Student: The target is 5-formyltetrahydrofolate cyclo-ligase: MATDHKDSIRQLVWPRLREVAFPDSRFHFDFSSFIADFHGSDAAIERLASLLCYTHAKVVFITPDNCLELLRLRALQDGKKVLVTTYAIRRGFWLLDPAIITTAEDRKLASLLDTMEKPGLGRHLTLAEMQQLDLRVDLMVTGTGAINQAGIRFGKGHGFFDLEWAMLSSIHVVNSSVPCVAVVHDCQVLDEELRPEVFDTVCDHIITPTQALEVQGSVHKPDCGILWGKLQPGMLEDIPPLQELQKVQEKC

The starting minibinder is: MSLEILLLKTWILLKRLEEILGTDEVKAMVKEVSFYADNVDKIDKDESEAFYEASKKRAEELENELR

Predicted structure:
């Protein structure tokens, strides 16, 4: 009888996304398992590349989402360092440095998660190593399943992007002034009113193939860190930088 | 969508298919499409467009065989 909000979003969004999405090599069109690339993602990336927050950024965090493969390539071509995580953060954070990744072929290989770990491309970084480098991220970019016009992504609990924010902010790699940009298809932008949870990282910009929307007003950026009691079972065991952060925080 | 972007999207599809299929044909296609994408400005435009159309068609045929 009563359908929860997530079921309603799936019923509305996933059929429309299916019409425009590219399948994943492992998950095909099972959108519960991955964030899809879609027709027009190249146009969305061009719109993103025109934002001042992108043009001024020297270091960009870009999620492993399929719709962002060409953005990781573009960022390397533009001379920007890219910080990225592996799928589900299973092997942590990786830095793609354009001073090291110098050929067109290597930049293409580095933009794909399946190949960025090859020797000479990505560099794995622990949280401690990021602190040693005094790494600062100027911009964070993510895909998502659905988002409203206030920049609030649909989901529950700590999602992977929110975990990435929490870990990076806990070690001062990002702060509340760092913009967050969502790259989605137009069909993923909904008119639903939502309230962010304390751990939800709200996006400042929503970029689609047809629009670049700037979210008006104050945009919530969490300062609560990891809410350890709200982690899904297995996440701590599966995510090495979470284990690292927990150890550091237990010593304090 | 520029010819370079069209070639890069085809390359991405072929890289995904290479993981599944692993055939010599797919591996060769990956290398050829990468070459054209990197050299779009140096290769005759009509040649690059013809190559793109042929490689896209073949890549889509291979993808459809998996469905």
């Amino acid at each position: 009888m009563a359908t929860d909000h997530k079921d309603s979003i799936r019923q509305l969004v996933w059929p429309r996304l299916r019409e425009v999405a590219f399948p994943d090599s492992r998950f095909h069109f099972d959108f519960s398992s991955f964030i899809a690339d879609f027709h027009g993602s190249d146009a969305a990336i061009e719109r993103l590349a025109s934002l001042l927050c992108y043009t001024h950024a020297k270091v960009v965090f870009i999620t492993p989402d399929n719709c962002l493969e060409l953005l990781r390539l573009r960022a390397l071509q533009d001379g920007k360092k890219v910080l990225v995580t592996t799928y589900a953060i299973r092997r942590g954070f990786w830095l793609l440095d354009p001073a090291i990744i110098t050929t067109a072929e290597d930049r293409k290989l580095a933009s794909l998660l399946d190949t960025m770990e090859k020797p000479g491309l990505g560099r794995h970084l622990t949280l401690a190593e990021m602190q040693q480098l005094d790494l600062r991220v100027d911009l964070m970019v993510t895909g998502t399943g659905a988002i409203n016009q206030a920049g609030i992504r649909f989901g529950k609990g700590h999602g992977f992007f929110d975990l990435e924010w929490a870990m990076l902010s806990s070690i001062h790699v990002v702060n509340s002034s760092v913009p967050c940009v969502a790259v989605v298809h137009d069909c993923q932008v909904l008119d639903e009113e939502l309230r962010p949870e304390v751990f939800d990282t709200v996006c400042d910009h929503i970029i689609t193939p047809t629009q670049a929307l700037e979210v008006q007003g104050s945009v919530h950026k969490p300062d609560c860190g990891i809410l350890w009691g709200k982690l899904q079972p297995g996440m701590l065991e599966d995510i090495p930088p979470l284990q690292e952060l927990q150890k550091v925080q237990e010593k304090c | 969508m520029s010819l370079e972007i069209l070639l890069l999207k085809t390359w991405i599809l072929l890289k995904r298919l290479e993981e599944i299929l692993g055939t010599d044909e797919v591996k060769a296609m990956v290398k050829e499409v990468s070459f054209y994408a990197d050299n779009v400005d140096k290769i005759d435009k009509d040649e690059s467009e013809a190559f793109y159309e042929a490689s896209k068609k073949r890549a889509e045929e291979l993808e459809n065989e998996l469905r």

Tutor: All structures and outcomes here come from computation, not from experiment.

Student: The first mutant is L8N. Binder L8, on helix 1, rests against the target's L70, L73 and K108. What does asparagine do there?

Tutor: It is predicted to diminish binding sharply, and the binder can no longer be placed reliably. Two leucines and a lysine's hydrocarbon stem make a greasy surface, which probably suits a small polar amide poorly. L8 stays.

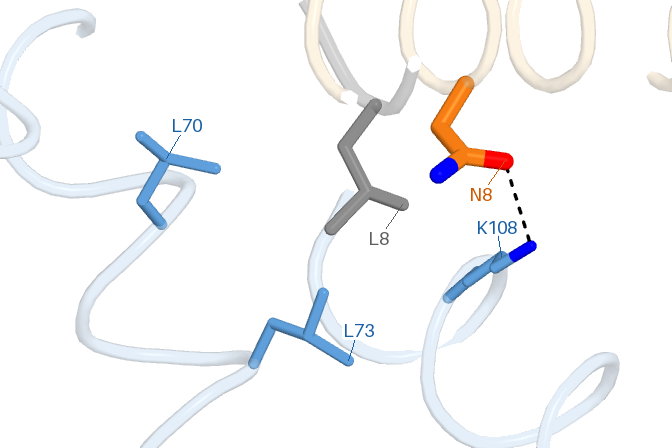
L8N beside target L70, L73 and K108, with the old side chain gray, the new one orange and target residues blue. These views use one predicted model apiece and draw its polar contacts as dashes; some don't hold up in repeat predictions, and the text doesn't count them.

Student: On helix 2, binder D38 forms a salt bridge with target K108 but lies near the like charge of target E105. How does D38Y fare?

Tutor: It ranks far worse than the start, with no dependable binding mode. Tyrosine removes the repulsion and the salt bridge together while adding bulk, so either lost attraction or crowding could be responsible.

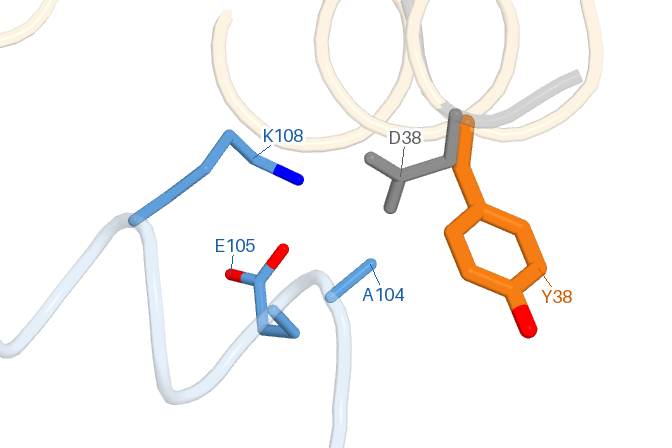
D38Y with target A104, E105 and K108.

Student: Back at binder L8, against target L70, L73 and K108, what about L8D?

Tutor: The modelled interface deteriorates badly, leaving no trustworthy pose. Aspartate could in principle pair with the lysine, but burying a charge against leucines is costly. Both polar replacements suggest that this spot needs a hydrophobic side chain.

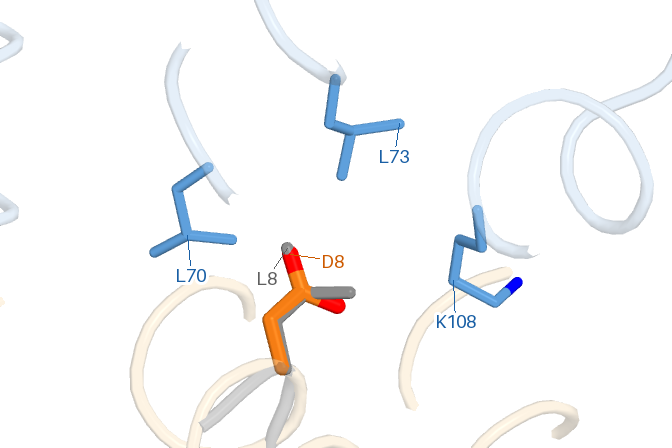
L8D with target L70, L73 and K108.

Student: D38A puts a small residue in place of the binder aspartate that pairs with target K108. What happens?

Tutor: This mutant is far less likely to bind, by the model, and its placement is uncertain. Alanine can hardly crowd anything, which points toward the missing carboxylate as the problem.

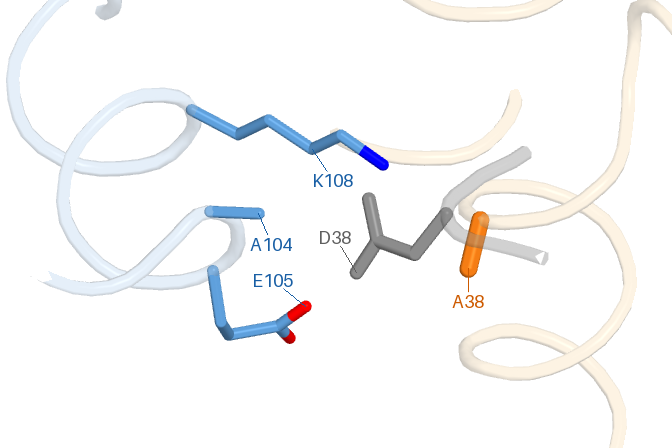
D38A near target A104, E105 and K108.

Student: And D38S, at that same position between target E105 and K108?

Tutor: It too ranks far below the start, without a clear pose. Serine can form hydrogen bonds, but a short neutral hydroxyl apparently cannot stand in for the charge pair. D38 is retained.

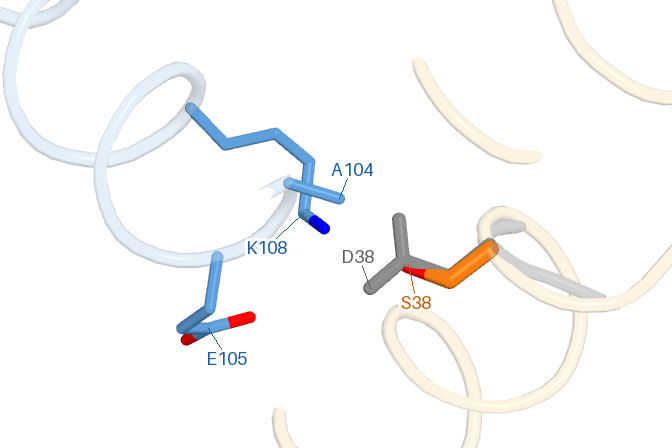
D38S near target A104, E105 and K108.

Student: Binder K9, on helix 1, makes a salt bridge to target D37, a hydrogen bond to target S41 and a contact with target L70. What does K9S do?

Tutor: In the starting design it is predicted to be very harmful, and no reliable arrangement emerges. Serine lacks the charge and reach for those interactions, which this design may depend on. The start remains the working design.

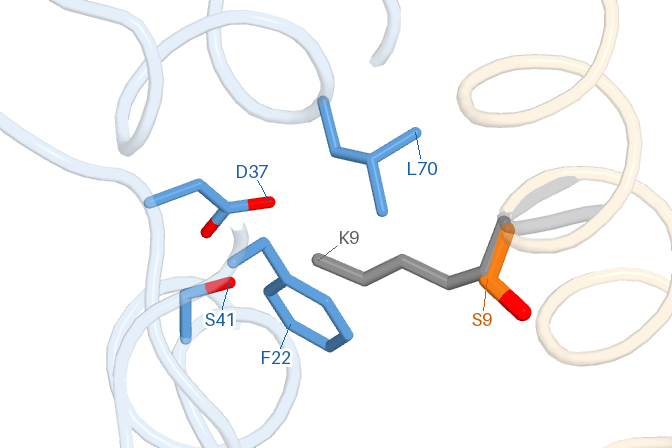
K9S among target F22, D37, S41 and L70.

Student: One helical turn earlier, binder I5 leans on target D42. How about I5T?

Tutor: That is predicted to boost binding greatly, and T5 enters the working design. It touches the same aspartate, so the contacts alone don't explain the gain. Plausibly a smaller, partly polar side chain is a better neighbour for a carboxylate.

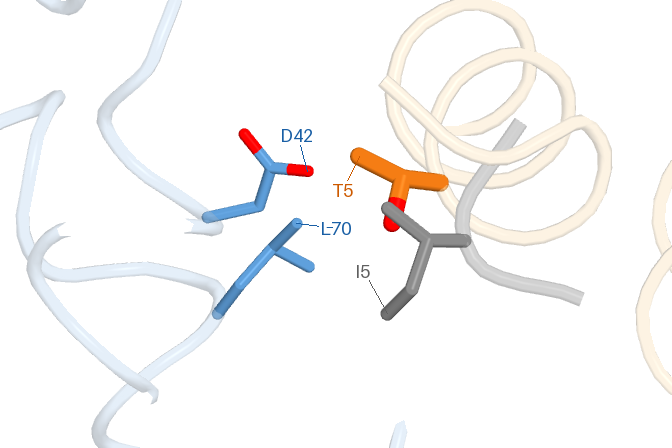
I5T with target D42 and L70.

Student: Binder S34, on helix 2, hydrogen-bonds to target E105 and K108. What follows from S34L?

Tutor: It ranks far worse than the working design and is dropped. Leucine touches target K108 but makes neither hydrogen bond, and binder L8 loses contact with target L73. This charged patch seems to prefer a small polar partner.

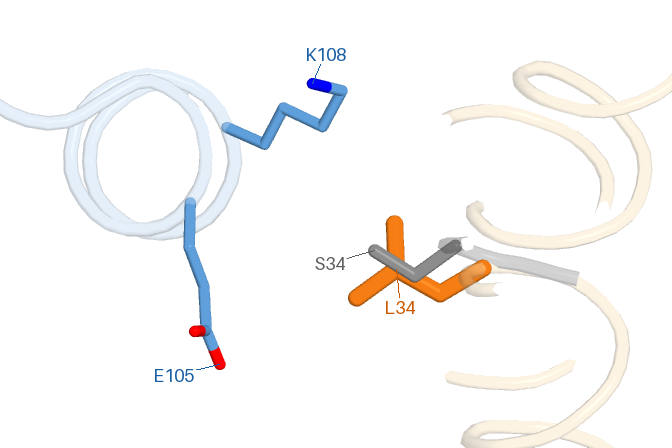
S34L facing target E105 and K108.

Student: On helix 3, binder E63 only grazes target D24 and S25. What is the result of E63I?

Tutor: The modelled interface improves, so I63 is carried forward. It settles against target S25 and H28. Binder L13 gains contact with target P23 and a backbone hydrogen bond to target S25, and binder M1 reaches target H39, although binder S34 loses both hydrogen bonds. Isoleucine probably fits this loop better than a negative charge near target D24.

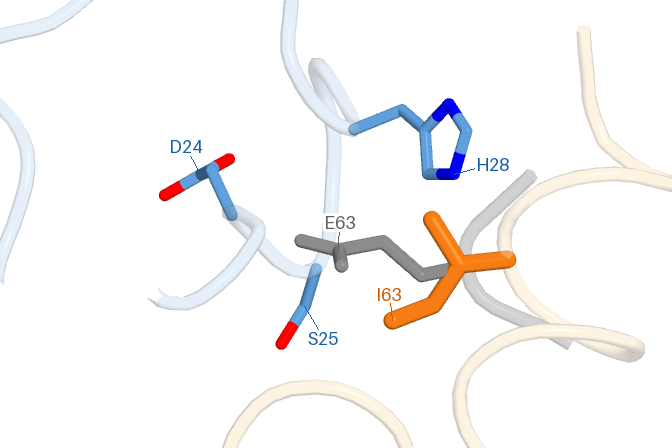
E63I beside target D24, S25 and H28.

Student: Next is V33T/I63E. Binder V33, on helix 2, has no lasting target contact, while binder I63 meets target S25 and H28. How does the pair do?

Tutor: Together they are predicted to diminish binding greatly, and neither is kept. No credible pose remains. Glutamate may undo the loop contact, and threonine may disturb the binder's fold, but this mutant cannot separate the two.

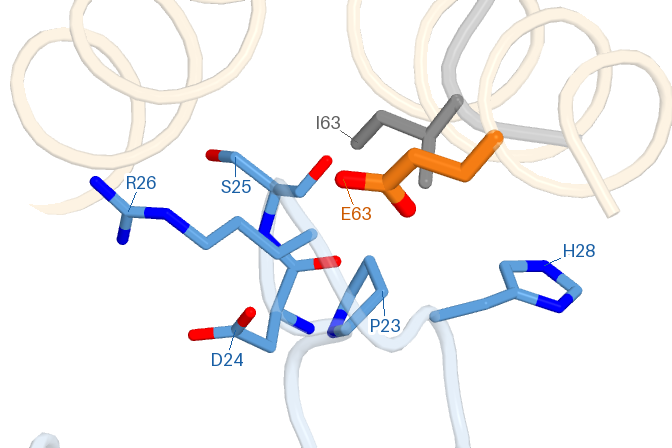
I63E, from V33T/I63E, with target P23, D24, S25, R26 and H28.

Student: Binder E32, also on helix 2, makes no consistent contact with the target. Does E32I matter?

Tutor: It ranks far worse, so E32 stays. Isoleucine doesn't engage the target either, yet the binder shifts. Its M1 leaves target F22, H39 and D42, while its L8, I12 and S34 pick up target L73, L70 and E105, respectively. The contacts don't explain why this replacement moves the binder.

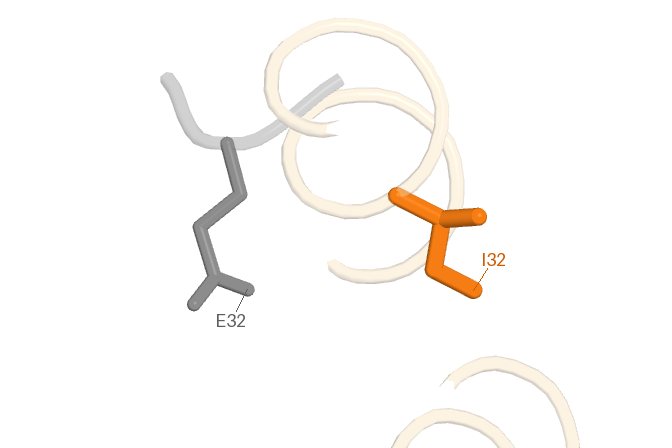
E32I, with no target residue close enough to draw.

Student: V26I/F51V changes binder helices 2 and 3, at positions that don't regularly touch the target. What is the prediction?

Tutor: The pair is predicted to be helpful, and both join the working design. Neither new residue engages the target, but binder I12 now meets target L70, binder R16 meets target R26, and binder S34 regains its hydrogen bond to target E105. Binder L13 and E19 lose packing with target S25 and D114, respectively. The helices may fit together differently, though neither replacement can be credited alone.

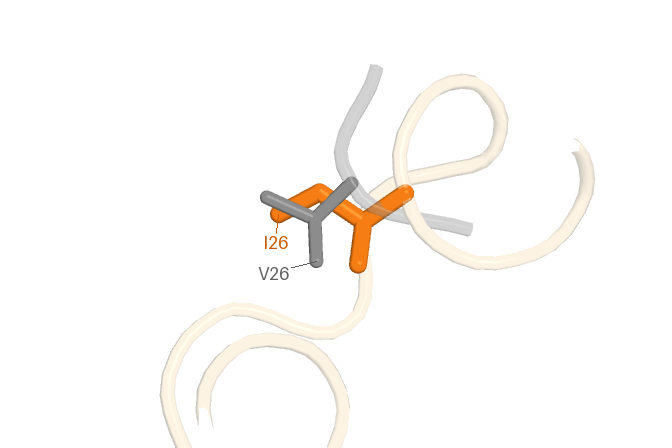
V26I, from V26I/F51V, with no target residue near enough to show.

Student: What about I63E alone, removing the binder isoleucine that lies against target S25 and H28?

Tutor: That ranks worse, and I63 remains. Glutamate only brushes target P23 and S25. Binder M1 loses target F22 and H39, and binder L13 loses target P23, though binder L8 recovers target L73. This supports the idea that a nonpolar residue here helps seat the binder on the loop.

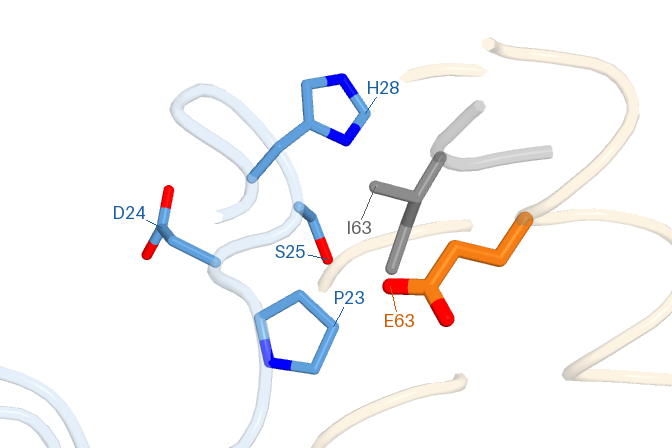
I63E beside target P23, D24, S25 and H28.

Student: Binder L13, on helix 1, touches target P23 and has a backbone hydrogen bond with target S25. How does L13R compare?

Tutor: It is less likely to bind, by the model, and is set aside. Arginine preserves both contacts, but nearby binder R16 trades its packing against target S25 and R26 for hydrogen bonds to target N66 and Y87. The added positive charge may push that neighbour away.

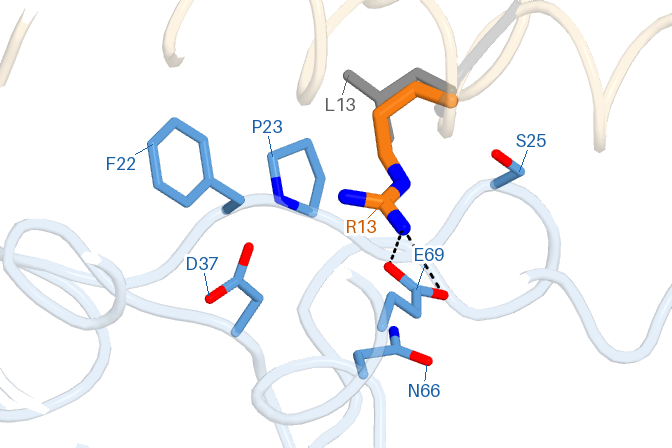
L13R among target F22, P23, S25, D37, N66 and E69.

Student: In the current working design, K9 touches target F22 and L70, pairs with target D37 and hydrogen-bonds to target S41. What does K9S do here?

Tutor: Here it is predicted to boost binding, and it is kept. The binder shifts, and its S9 touches and hydrogen-bonds to target D42, which binder T5 releases. Binder M1 exchanges target F22 and H39 for A43 and E46, and binder E4 hydrogen-bonds to target Q77. Since the same replacement ranks far worse in the starting design, the intervening changes presumably make this alternative seating accessible.

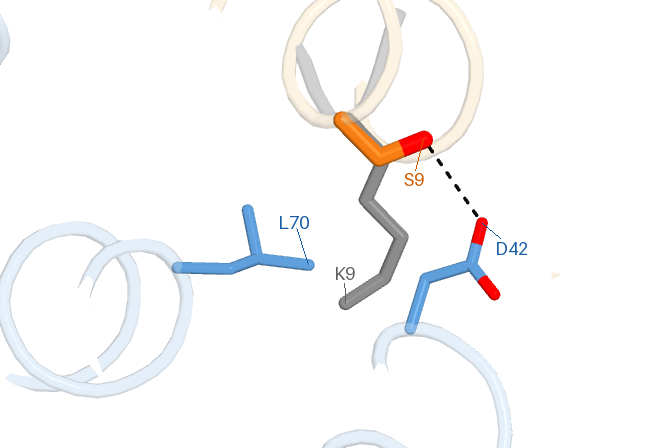
K9S with target D42 and L70.

Student: Binder E60, on helix 3, has just a glancing contact with target H39. And E60V?

Tutor: It is predicted to be harmless, ranking about the same, so the working design keeps E60. Valine finds no steady partner on the target. The position is probably too peripheral for this change to matter.

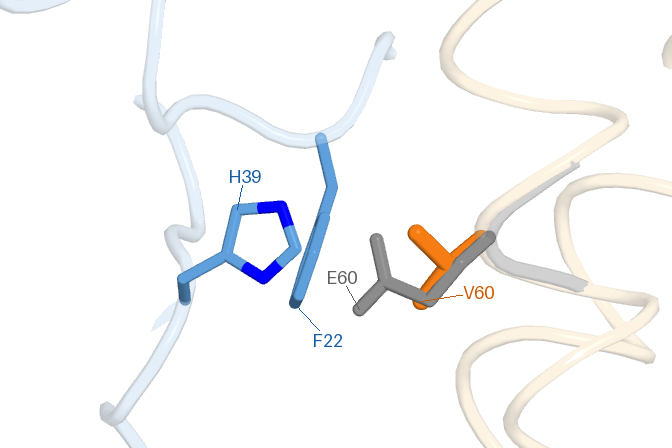
E60V with target F22 and H39.

Student: Binder D38 still pairs with target K108, close to target E105. How does D38Y behave in this background?

Tutor: The modelled interface again deteriorates severely, with no convincing pose, and D38 stays. The need for that salt bridge seems to persist despite the changes elsewhere.

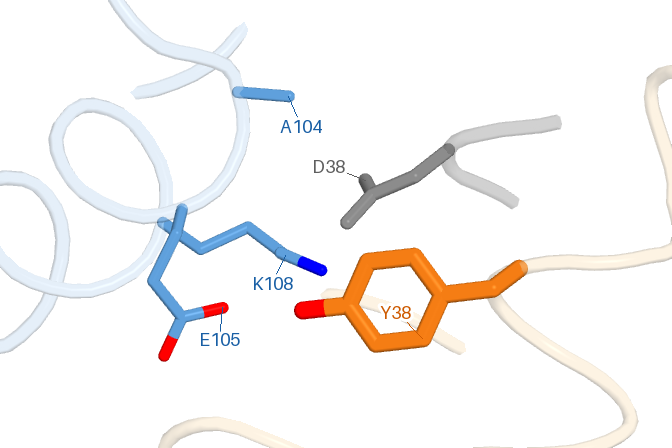
D38Y alongside target A104, E105 and K108.

Student: Binder L13 now rests against target F22. What happens with L13F?

Tutor: It is predicted to be very harmful, and the binder has no well-defined placement. Aromatic rings can stack, but a rigid ring may not fit here. Together with the arginine result, this suggests that the site suits leucine better than larger side chains.

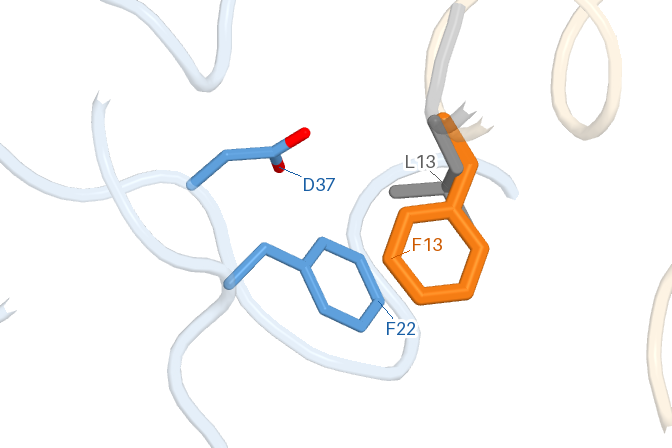
L13F near target F22 and D37.

Student: Which design comes out best overall?

Tutor: The one carrying I5T/K9S/V26I/F51V/E63I, which ranks far better than the start and has a confidently predicted interface. Its sequence is: MSLETLLLSTWILLKRLEEILGTDEIKAMVKEVSFYADNVDKIDKDESEAVYEASKKRAEELINELR

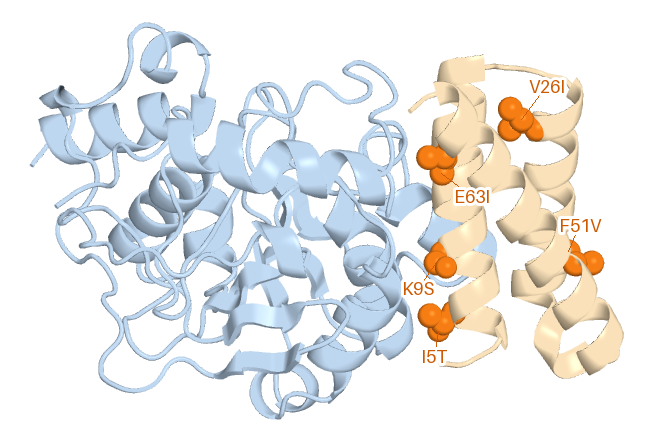
The final complex, with the target pale blue, the binder pale orange and side chains that differ from the start as orange spheres.

Student: So what does this target want from a binder?

Tutor: The predictions favor a hydrophobic face on helix 1. Binder L8 lies against target L73 and K108, binder W11 against target K108 and L112, binder I12 against target E69 and L70, and binder L13 against target F22. Polar contacts flank it, including salt bridges from binder R16 to target D37 and E69, although binder W11, I12 and R16 are never varied.

Target K108 is best served by the binder's acidic D38 and small, polar S34, and the target loop around F22 and P23 by nonpolar I63. Near target D42, small polar residues are favored at binder positions 5 and 9, with serine at 9 helping only once the other retained replacements are present.

The predictions argue against polar residues at binder position 8, larger ones at 13, leucine at 34, loss of the charge at 38 and glutamate at 63. Away from the interface, they favor keeping binder E32 and the I26/V51 pair, probably because these affect how the helices are presented to the target.